# Recognition of a 2Fe-2S Ferredoxin by a Helical Minibinder

An isoleucine stood out on a surface loop of the 2Fe-2S ferredoxin from Mucilaginibacter pineti, offering a hydrophobic knob beside a short acidic helix. A 77-residue minibinder lay across both features.

Target sequence: MINITIQNIEEETAVLDVQQFEGHSLMEALKSSGYDLLAACGGMALCASCRIEIEKGIGALAEPFGQELDTLDVLPDAAISSRLSCQLKVNQEMDGMHIRIPKS

Starting binder sequence: MEALRKKIEKRNEEILKLAESKSWKELMRAMQKNMKELKKEYRKVRSDPELYKEFKEFMRENRRFHIKILKDKEARN

The two are predicted to dock like this:
């Protein structure tokens, strides 16, 4: 079981088991479960629309590198907790992680 | 660049002390202030390749430092 706690843009929380998406992107798991990542941007750049905030468990994730890091470096709203969900591959280390889907 | 580095490093020392006693949310807010200031200065130097590279490296150094603080705080709790 890989249980992730997700806070949506309305600040509601839910726990989602994403084990079936192991080896796939976290973005795929969130979209498949009905979360609307595009609501954060409203038609801005697509890479920005997959941005999420890691509220708990950032230490279990590999640090961003390459293209993801370059993108995060130039996004004015990206924080130290920001990751691009399309770049995160679902794995067992994510069990117990808390994320937030940002409004912007 | 040296004045900004000293300012950020001083704030990082304060962030270390905050990690011992403050909520996760307050710690993240303090870290974000440092990141916003670095990105603000980075935008000013985008057209100067040497300064841009120097700021980019410092931003990544600062990111690693903040992540280490967060890892240590999670481990303590």
């Amino acid at each position: 079981m890989i249980n992730i706690t997700i806070q949506n843009i309305e600040e509601e929380t839910a726990v989602l088991d994403v084990q079936q998406f192991e080896g796939h992107s976290l973005m795929e798991a969130l979209k498949s479960s009905g979360y609307d990542l595009l609501a954060a941007c409203g038609g801005m750049a697509l890479c920005a629309s997959c941005r999420i905030e890691i509220e708990k468990g950032i230490g279990a994730l590999a640090e961003p590198f390459g293209q993801e890091l370059d993108t995060l470096d130039v996004l004015p709203d990206a924080a130290i907790s920001s990751r691009l969900s399309c770049q995160l591959k679902v794995n067992q280390e994510m069990d117990g992680m808390h994320i937030r889907i940002p409004k912007s | 660049m040296e004045a900004l580095r000293k300012k950020i490093e001083k704030r990082n020392e304060e962030i270390l002390k905050l990690a011992e006693s403050k909520s996760w949310k307050e710690l993240m807010r303090a870290m974000q202030k440092n990141m916003k200031e670095l990105k603000k200065e980075y935008r000013k130097v985008r057209s100067d390749p040497e300064l841009y590279k120097e700021f980019k490296e410092f931003m990544r150094e600062n990111r690693r430092f903040h992540i280490k603080i967060l890892k240590d705080k999670e481990a303590r709790n």

Binder helix 3 surrounded that isoleucine, target Ile80, and presented Lys56, Arg60 and Arg63 to target Asp70 and Asp73. From helix 2, binder Lys39 reached the target backbone. Below, residues belong to the binder unless marked as the target's.

All structures and effects on binding were computational judgements of a predicted interface, and none was measured. Each trial was compared with the working design, the best sequence up to that point.

## 1. p.Arg63Met

If tested, p.Arg63Met was expected to fall behind the starting design. Arg63 had rested against target Leu69 and Ile80 while pairing with target Asp73. Methionine offered length without charge, but the variant could not be placed reliably, leaving the cause uncertain.

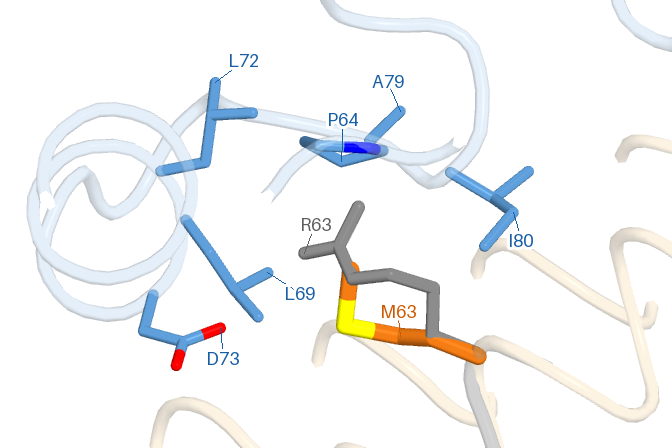
The p.Arg63Met variant overlaid on the earlier pose, with the old side chain gray, the new one orange and target residues, including Leu69, Asp73 and Ile80, blue. Here and below, any dashes link polar atoms that lie close in one sampled model; the text follows the consensus of the predictions, so the two can differ.

## 2. p.Gln32Ala and p.Glu74Asp

With p.Gln32Ala and p.Glu74Asp on the binder, predicted binding went down. Gln32 had touched target Ala79, and Glu74 had hydrogen-bonded to the backbone of target Gly57. Both side chains became shorter and no dependable complex emerged, so neither could be blamed individually.

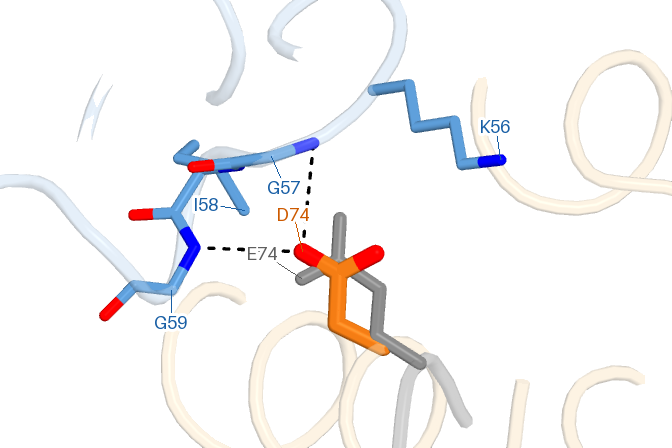
The p.Glu74Asp substitution beside target Gly57, Ile58 and Gly59.

## 3. p.His66Asn and p.Ile67Leu

The predicted consequence of p.His66Asn with p.Ile67Leu was strengthened binding. Both helix 3 positions stayed against target Ile80, and Leu67 reached target Ile58 while retaining target Glu63. Meanwhile, Met28 left target Ile80 and Leu70 left target Ile58. The new shapes may have fitted this hydrophobic patch better, and the pair entered the working design together.

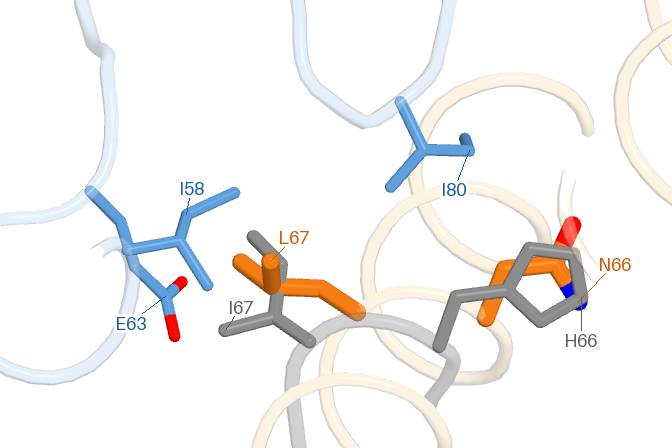
The p.His66Asn and p.Ile67Leu substitutions with target Ile58, Glu63 and Ile80.

## 4. p.Leu70Met

Here p.Leu70Met was examined, and modelled binding was diminished. Methionine kept leucine's contact with target Ile80 and added target Ile58, while Met28 regained target Ile80. These added contacts did not explain the decline. Leucine was retained.

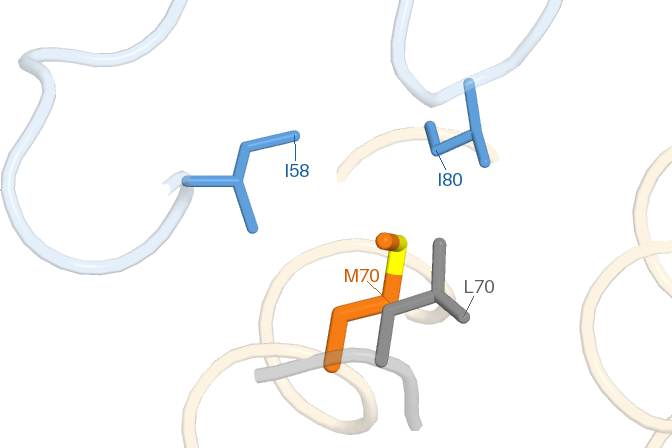
The p.Leu70Met substitution beside target Ile58 and Ile80.

## 5. p.Lys56Asn and p.Asn66Trp

The p.Lys56Asn and p.Asn66Trp substitutions sharply reduced predicted affinity. Lys56 had formed a salt bridge with target Asp70, and Asn66 had lain against target Ile80. The variant found no convincing placement, perhaps through loss of charge, crowding by the indole ring, or both.

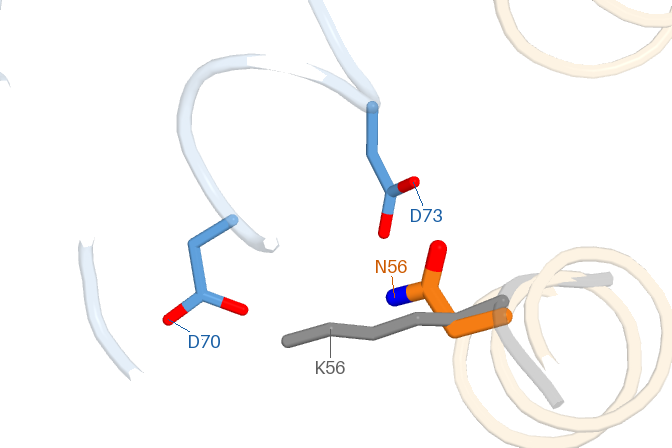
The p.Lys56Asn substitution overlaid on the earlier pose near target Asp70 and Asp73.

## 6. p.Arg63Val and p.Leu67Ala

If tested, p.Arg63Val with p.Leu67Ala was expected to finish far behind the working design. Between them, the original residues had covered target Ile58, Glu63, Leu69 and Ile80, with Arg63 also pairing with target Asp73. The shorter replacements probably could not span this surface, although their arrangement remained unresolved.

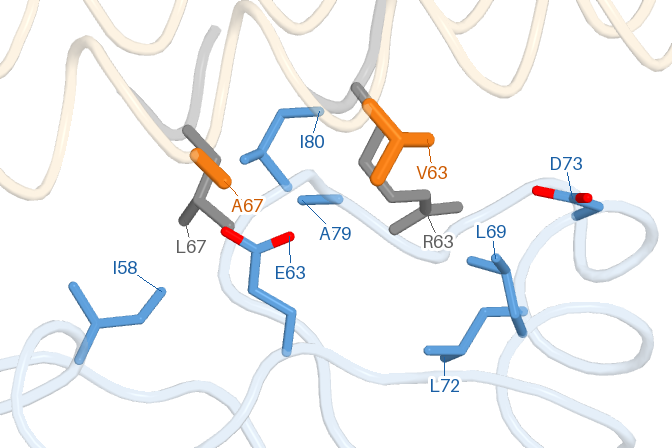
The p.Arg63Val and p.Leu67Ala substitutions overlaid on the earlier pose near target Ile58, Leu69, Asp73 and Ile80.

## 7. p.Met35Glu and p.Glu74Asp

With p.Met35Glu and p.Glu74Asp on the binder, computed binding fell steeply. Met35 had grazed target Ala78 and Ile80, while Glu74 had hydrogen-bonded along the backbone of target Gly57 to Gly59. A carboxylate at position 35 may have been costly to desolvate beside nonpolar residues, but there was no trustworthy structure to separate the effects.

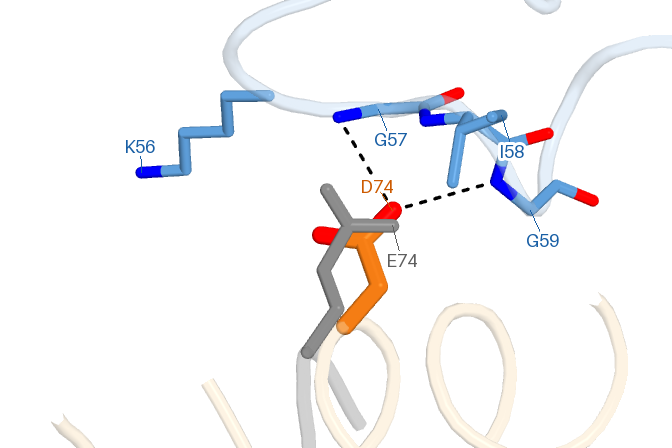
The p.Glu74Asp substitution alongside target Lys56 to Gly59.

## 8. p.Lys39Arg and p.Arg60Ser

The predicted consequence of p.Lys39Arg with p.Arg60Ser was greatly weakened binding, without a well-defined complex. Lys39 had donated hydrogen bonds to the backbone of target Leu72, Leu75 and Ala78, a niche that might not suit a broad guanidinium group. Serine could not reproduce the salt bridges from Arg60 to target Asp70 and Asp73. Either change could have been responsible.

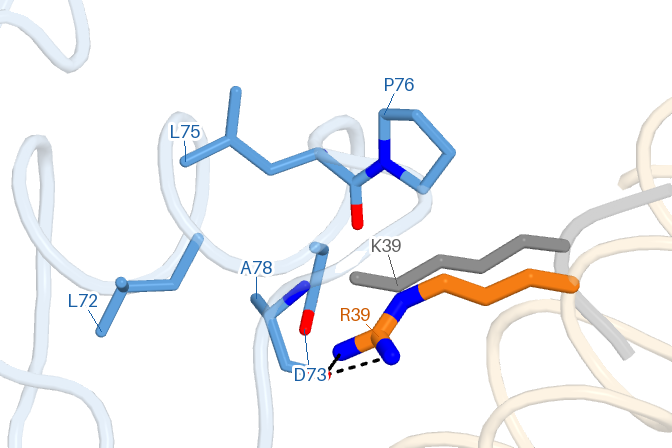
The p.Lys39Arg substitution among target Leu72, Asp73, Leu75 and Ala78.

## 9. p.Tyr42Asp

Here p.Tyr42Asp was examined, and predicted binding was essentially unaffected. Tyr42, on helix 2, had only brushed target Asp73 and Val74, and aspartate made no lasting contact. The position appeared peripheral, and tyrosine stayed.

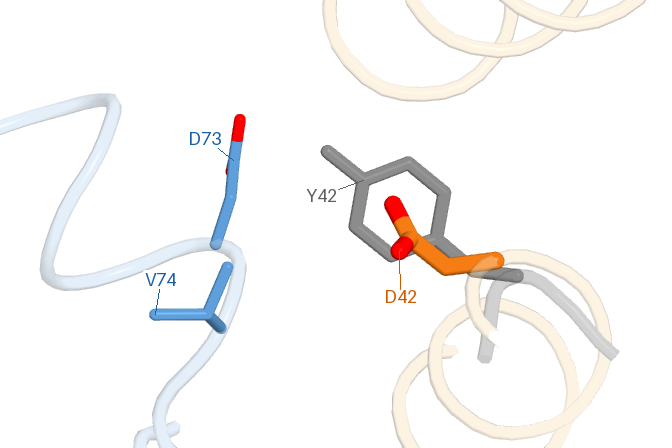
The p.Tyr42Asp substitution near target Asp73 and Val74.

## 10. p.Glu74Asp

The p.Glu74Asp substitution, now alone, enhanced predicted affinity. Aspartate kept the backbone hydrogen bonds to target Gly57 and Ile58, gave up that to target Gly59, and shifted its packing from the glycine to the isoleucine. The shorter side chain may have held its carboxylate against the backbone with less loss of freedom. It was carried forward, and suspicion in trials 2 and 7 shifted to its partners.

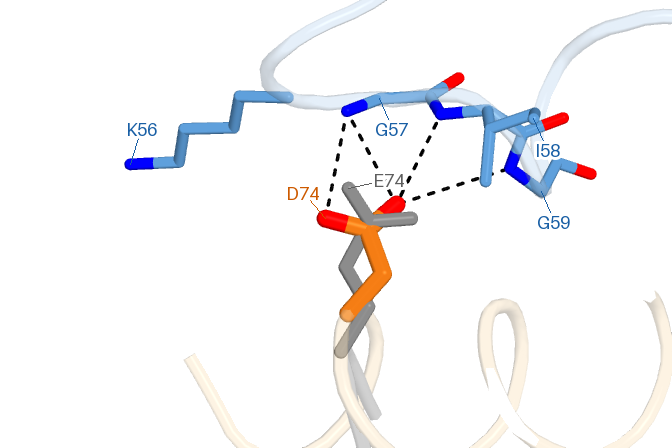
The p.Glu74Asp substitution with target Lys56, Gly57, Ile58 and Gly59.

## 11. p.Gln32Trp and p.Arg43Leu

If tested, p.Gln32Trp with p.Arg43Leu was expected to trail the working design by a wide margin. Tryptophan still met target Ala79 but lacked glutamine's hydrogen bond to the backbone of target Asp77. Leucine lost arginine's faint contact with target Pro76. The missing hydrogen bond or the reduced positive charge near an acidic surface could have contributed.

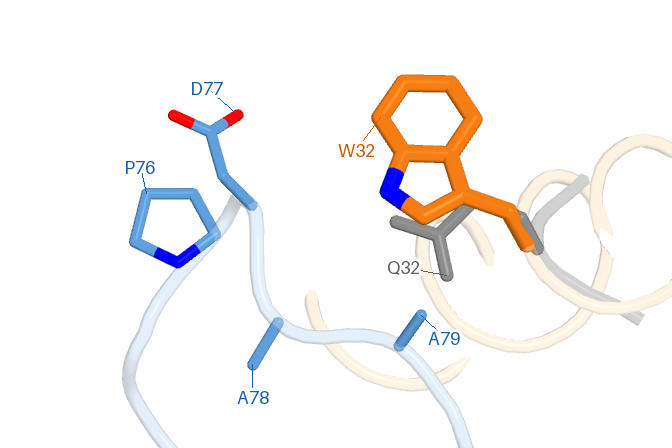
The p.Gln32Trp substitution beside target Pro76 to Ala79.

## 12. p.Trp24Tyr

With p.Trp24Tyr on the binder, predicted binding stayed about flat. Tryptophan had skimmed target Ile54, Glu55 and Ile58. Tyrosine hydrogen-bonded to the backbone of target Ile54 and leaned on target Glu55, while Met28 picked up target Ile80. These contacts brought no clear advantage, and the substitution was set aside.

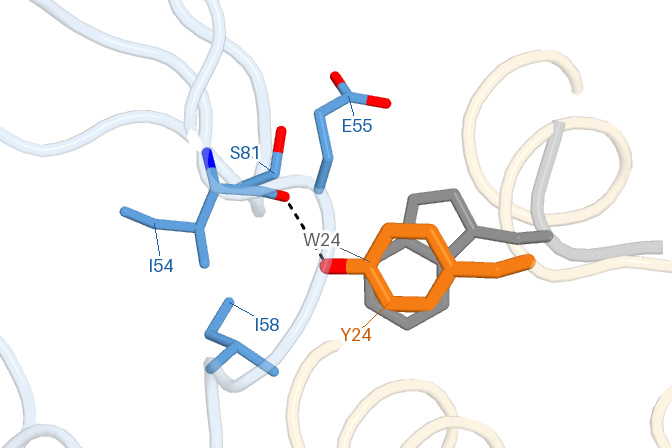
The p.Trp24Tyr substitution near target Ile54, Glu55 and Ile58.

## 13. p.Arg60Leu and p.Lys71Asn

The modelled consequence of p.Arg60Leu with p.Lys71Asn was much weaker binding. Arg60 had paired with target Asp70 and Asp73, and Lys71 with target Glu63. With both helix 3 positions neutral, no reliable binding mode was found, suggesting a need for complementary charge at one or both.

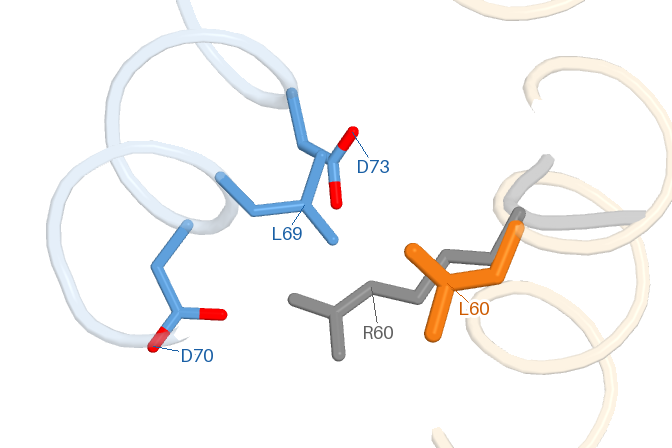
The p.Arg60Leu substitution overlaid on the earlier pose near target Leu69, Asp70 and Asp73.

## 14. p.Arg64Lys

Here p.Arg64Lys was examined, and computed binding was little changed. Arg64 had made no persistent contact, whereas lysine formed a salt bridge with target Glu63. Such a pair may have gained little over hydration of the separate charges. The working design kept arginine.

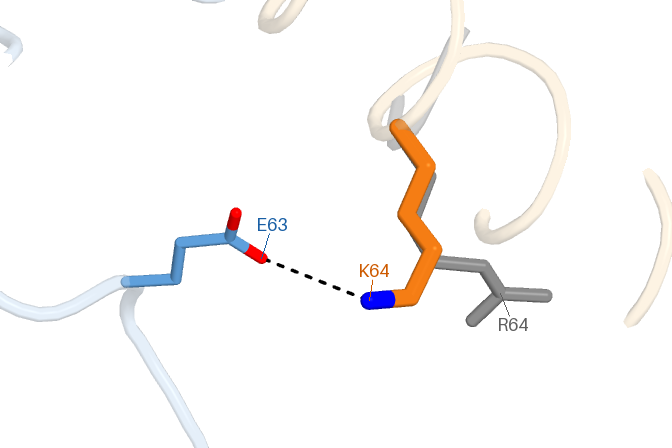
The p.Arg64Lys substitution beside target Glu63.

## 15. p.Trp24Tyr and p.Met28Val

The p.Trp24Tyr and p.Met28Val substitutions enhanced predicted affinity. Tyr24 again replaced a glancing contact with a backbone hydrogen bond to target Ile54, Val28 kept methionine's contact with target Ser81, and Lys25 gained a salt bridge to target Glu55. Because tyrosine alone had been neutral, valine appeared to matter, alone or in concert, perhaps by letting helix 2 settle against the target strand. Both were adopted.

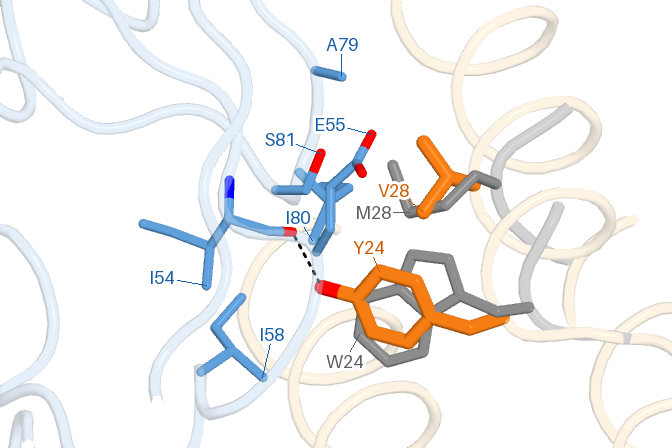
The p.Trp24Tyr and p.Met28Val substitutions with target Ile54, Glu55, Ile80 and Ser81.

## 16. p.Met35Gln

If tested, p.Met35Gln was expected to come out ahead of the working design. Glutamine lay against target Ile80 as methionine had. Elsewhere, Gln32 lost its hydrogen bond to target Asp77 and Arg63 its salt bridge to target Asp73, so the contacts did not account for the gain. Gln35 was carried forward.

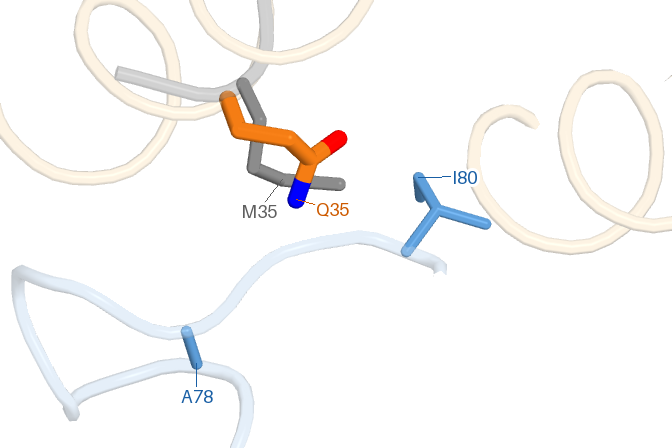
The p.Met35Gln substitution beside target Ala78 and Ile80.

## 17. p.Lys25Arg and p.Lys44Arg

With p.Lys25Arg and p.Lys44Arg on the binder, predicted binding remained roughly level. Arg25 preserved the salt bridge to target Glu55 but sat near the like charge of target Arg100. Position 44 made no sustained contact in either form. Both lysines stayed.

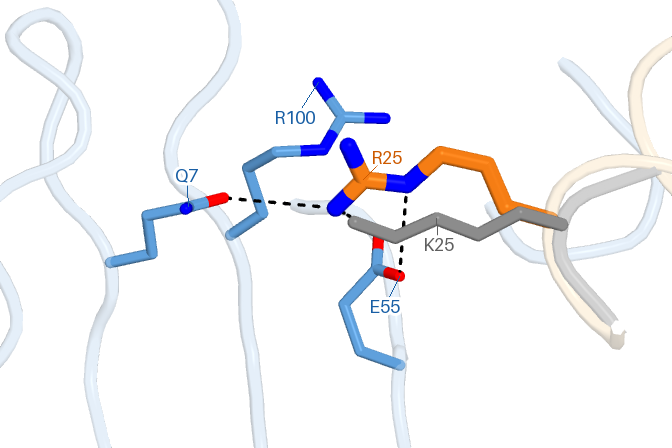
The p.Lys25Arg substitution near target Gln7, Glu55 and Arg100.

## 18. p.Tyr24Val and p.Arg60Lys

The predicted consequence of p.Tyr24Val with p.Arg60Lys was severely weakened binding. Valine lacked the ring and hydroxyl with which Tyr24 had engaged target Ile54, Glu55 and Ser81. Lysine kept the charge of Arg60 but may not have spanned target Asp70 and Asp73 as well. The complex was too uncertain to distinguish these explanations, and neither change was kept.

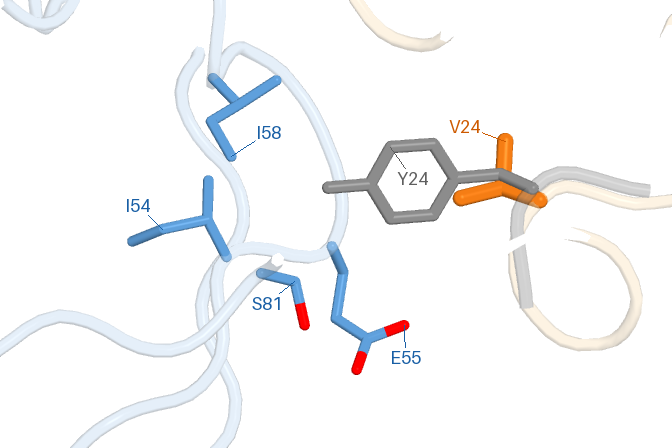
The p.Tyr24Val substitution near target Ile54, Glu55 and Ser81.

## What the target asked of a binder

The best design came from trial 16 and was predicted to bind far better than the start, with a confidently modelled interface. It carried p.Trp24Tyr, p.Met28Val, p.Met35Gln, p.His66Asn, p.Ile67Leu and p.Glu74Asp.

Final binder sequence: MEALRKKIEKRNEEILKLAESKSYKELVRAMQKNQKELKKEYRKVRSDPELYKEFKEFMRENRRFNLKILKDKDARN

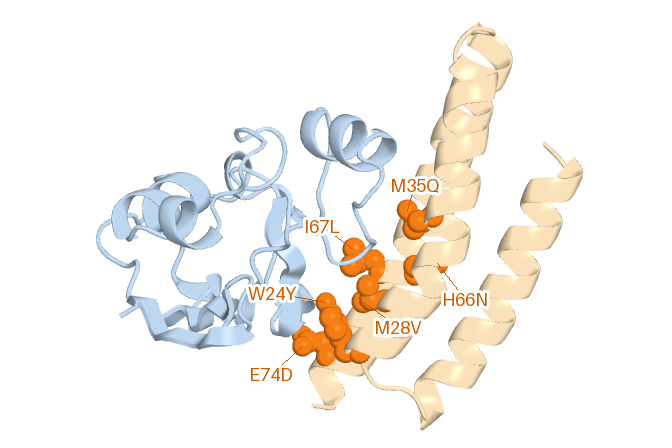
The whole final complex, with the target pale blue, the binder pale orange and side chains that differ from the start as orange spheres.

The predictions favored a collar around target Ile80 that mixed nonpolar Met31, Leu67 and Leu70 with the neutral amides Gln35 and Asn66 and the long side chain of Arg63. Arginine was preferred to methionine there, although its salt bridge proved dispensable. Around this collar they favored positive charges facing the target's acids: Lys56 and Arg60 at target Asp70 and Asp73, Lys71 at target Glu63, and Lys25 at target Glu55. Exposed target backbone was best met by hydrogen-bonding side chains of suitable reach, namely Gln32, Lys39, Asp74 and Tyr24, the last accompanied by a compact Val28.

The predictions disfavored methionine at positions 63 and 70. On the less certain evidence of paired substitutions, they also argued against replacing Gln32, Lys39 or Arg60, neutralizing Lys56 or Lys71, truncating Tyr24 or Leu67, and placing an acid at position 35 or a bulky ring at 66. Additional contacts alone were no guide to stronger predicted binding.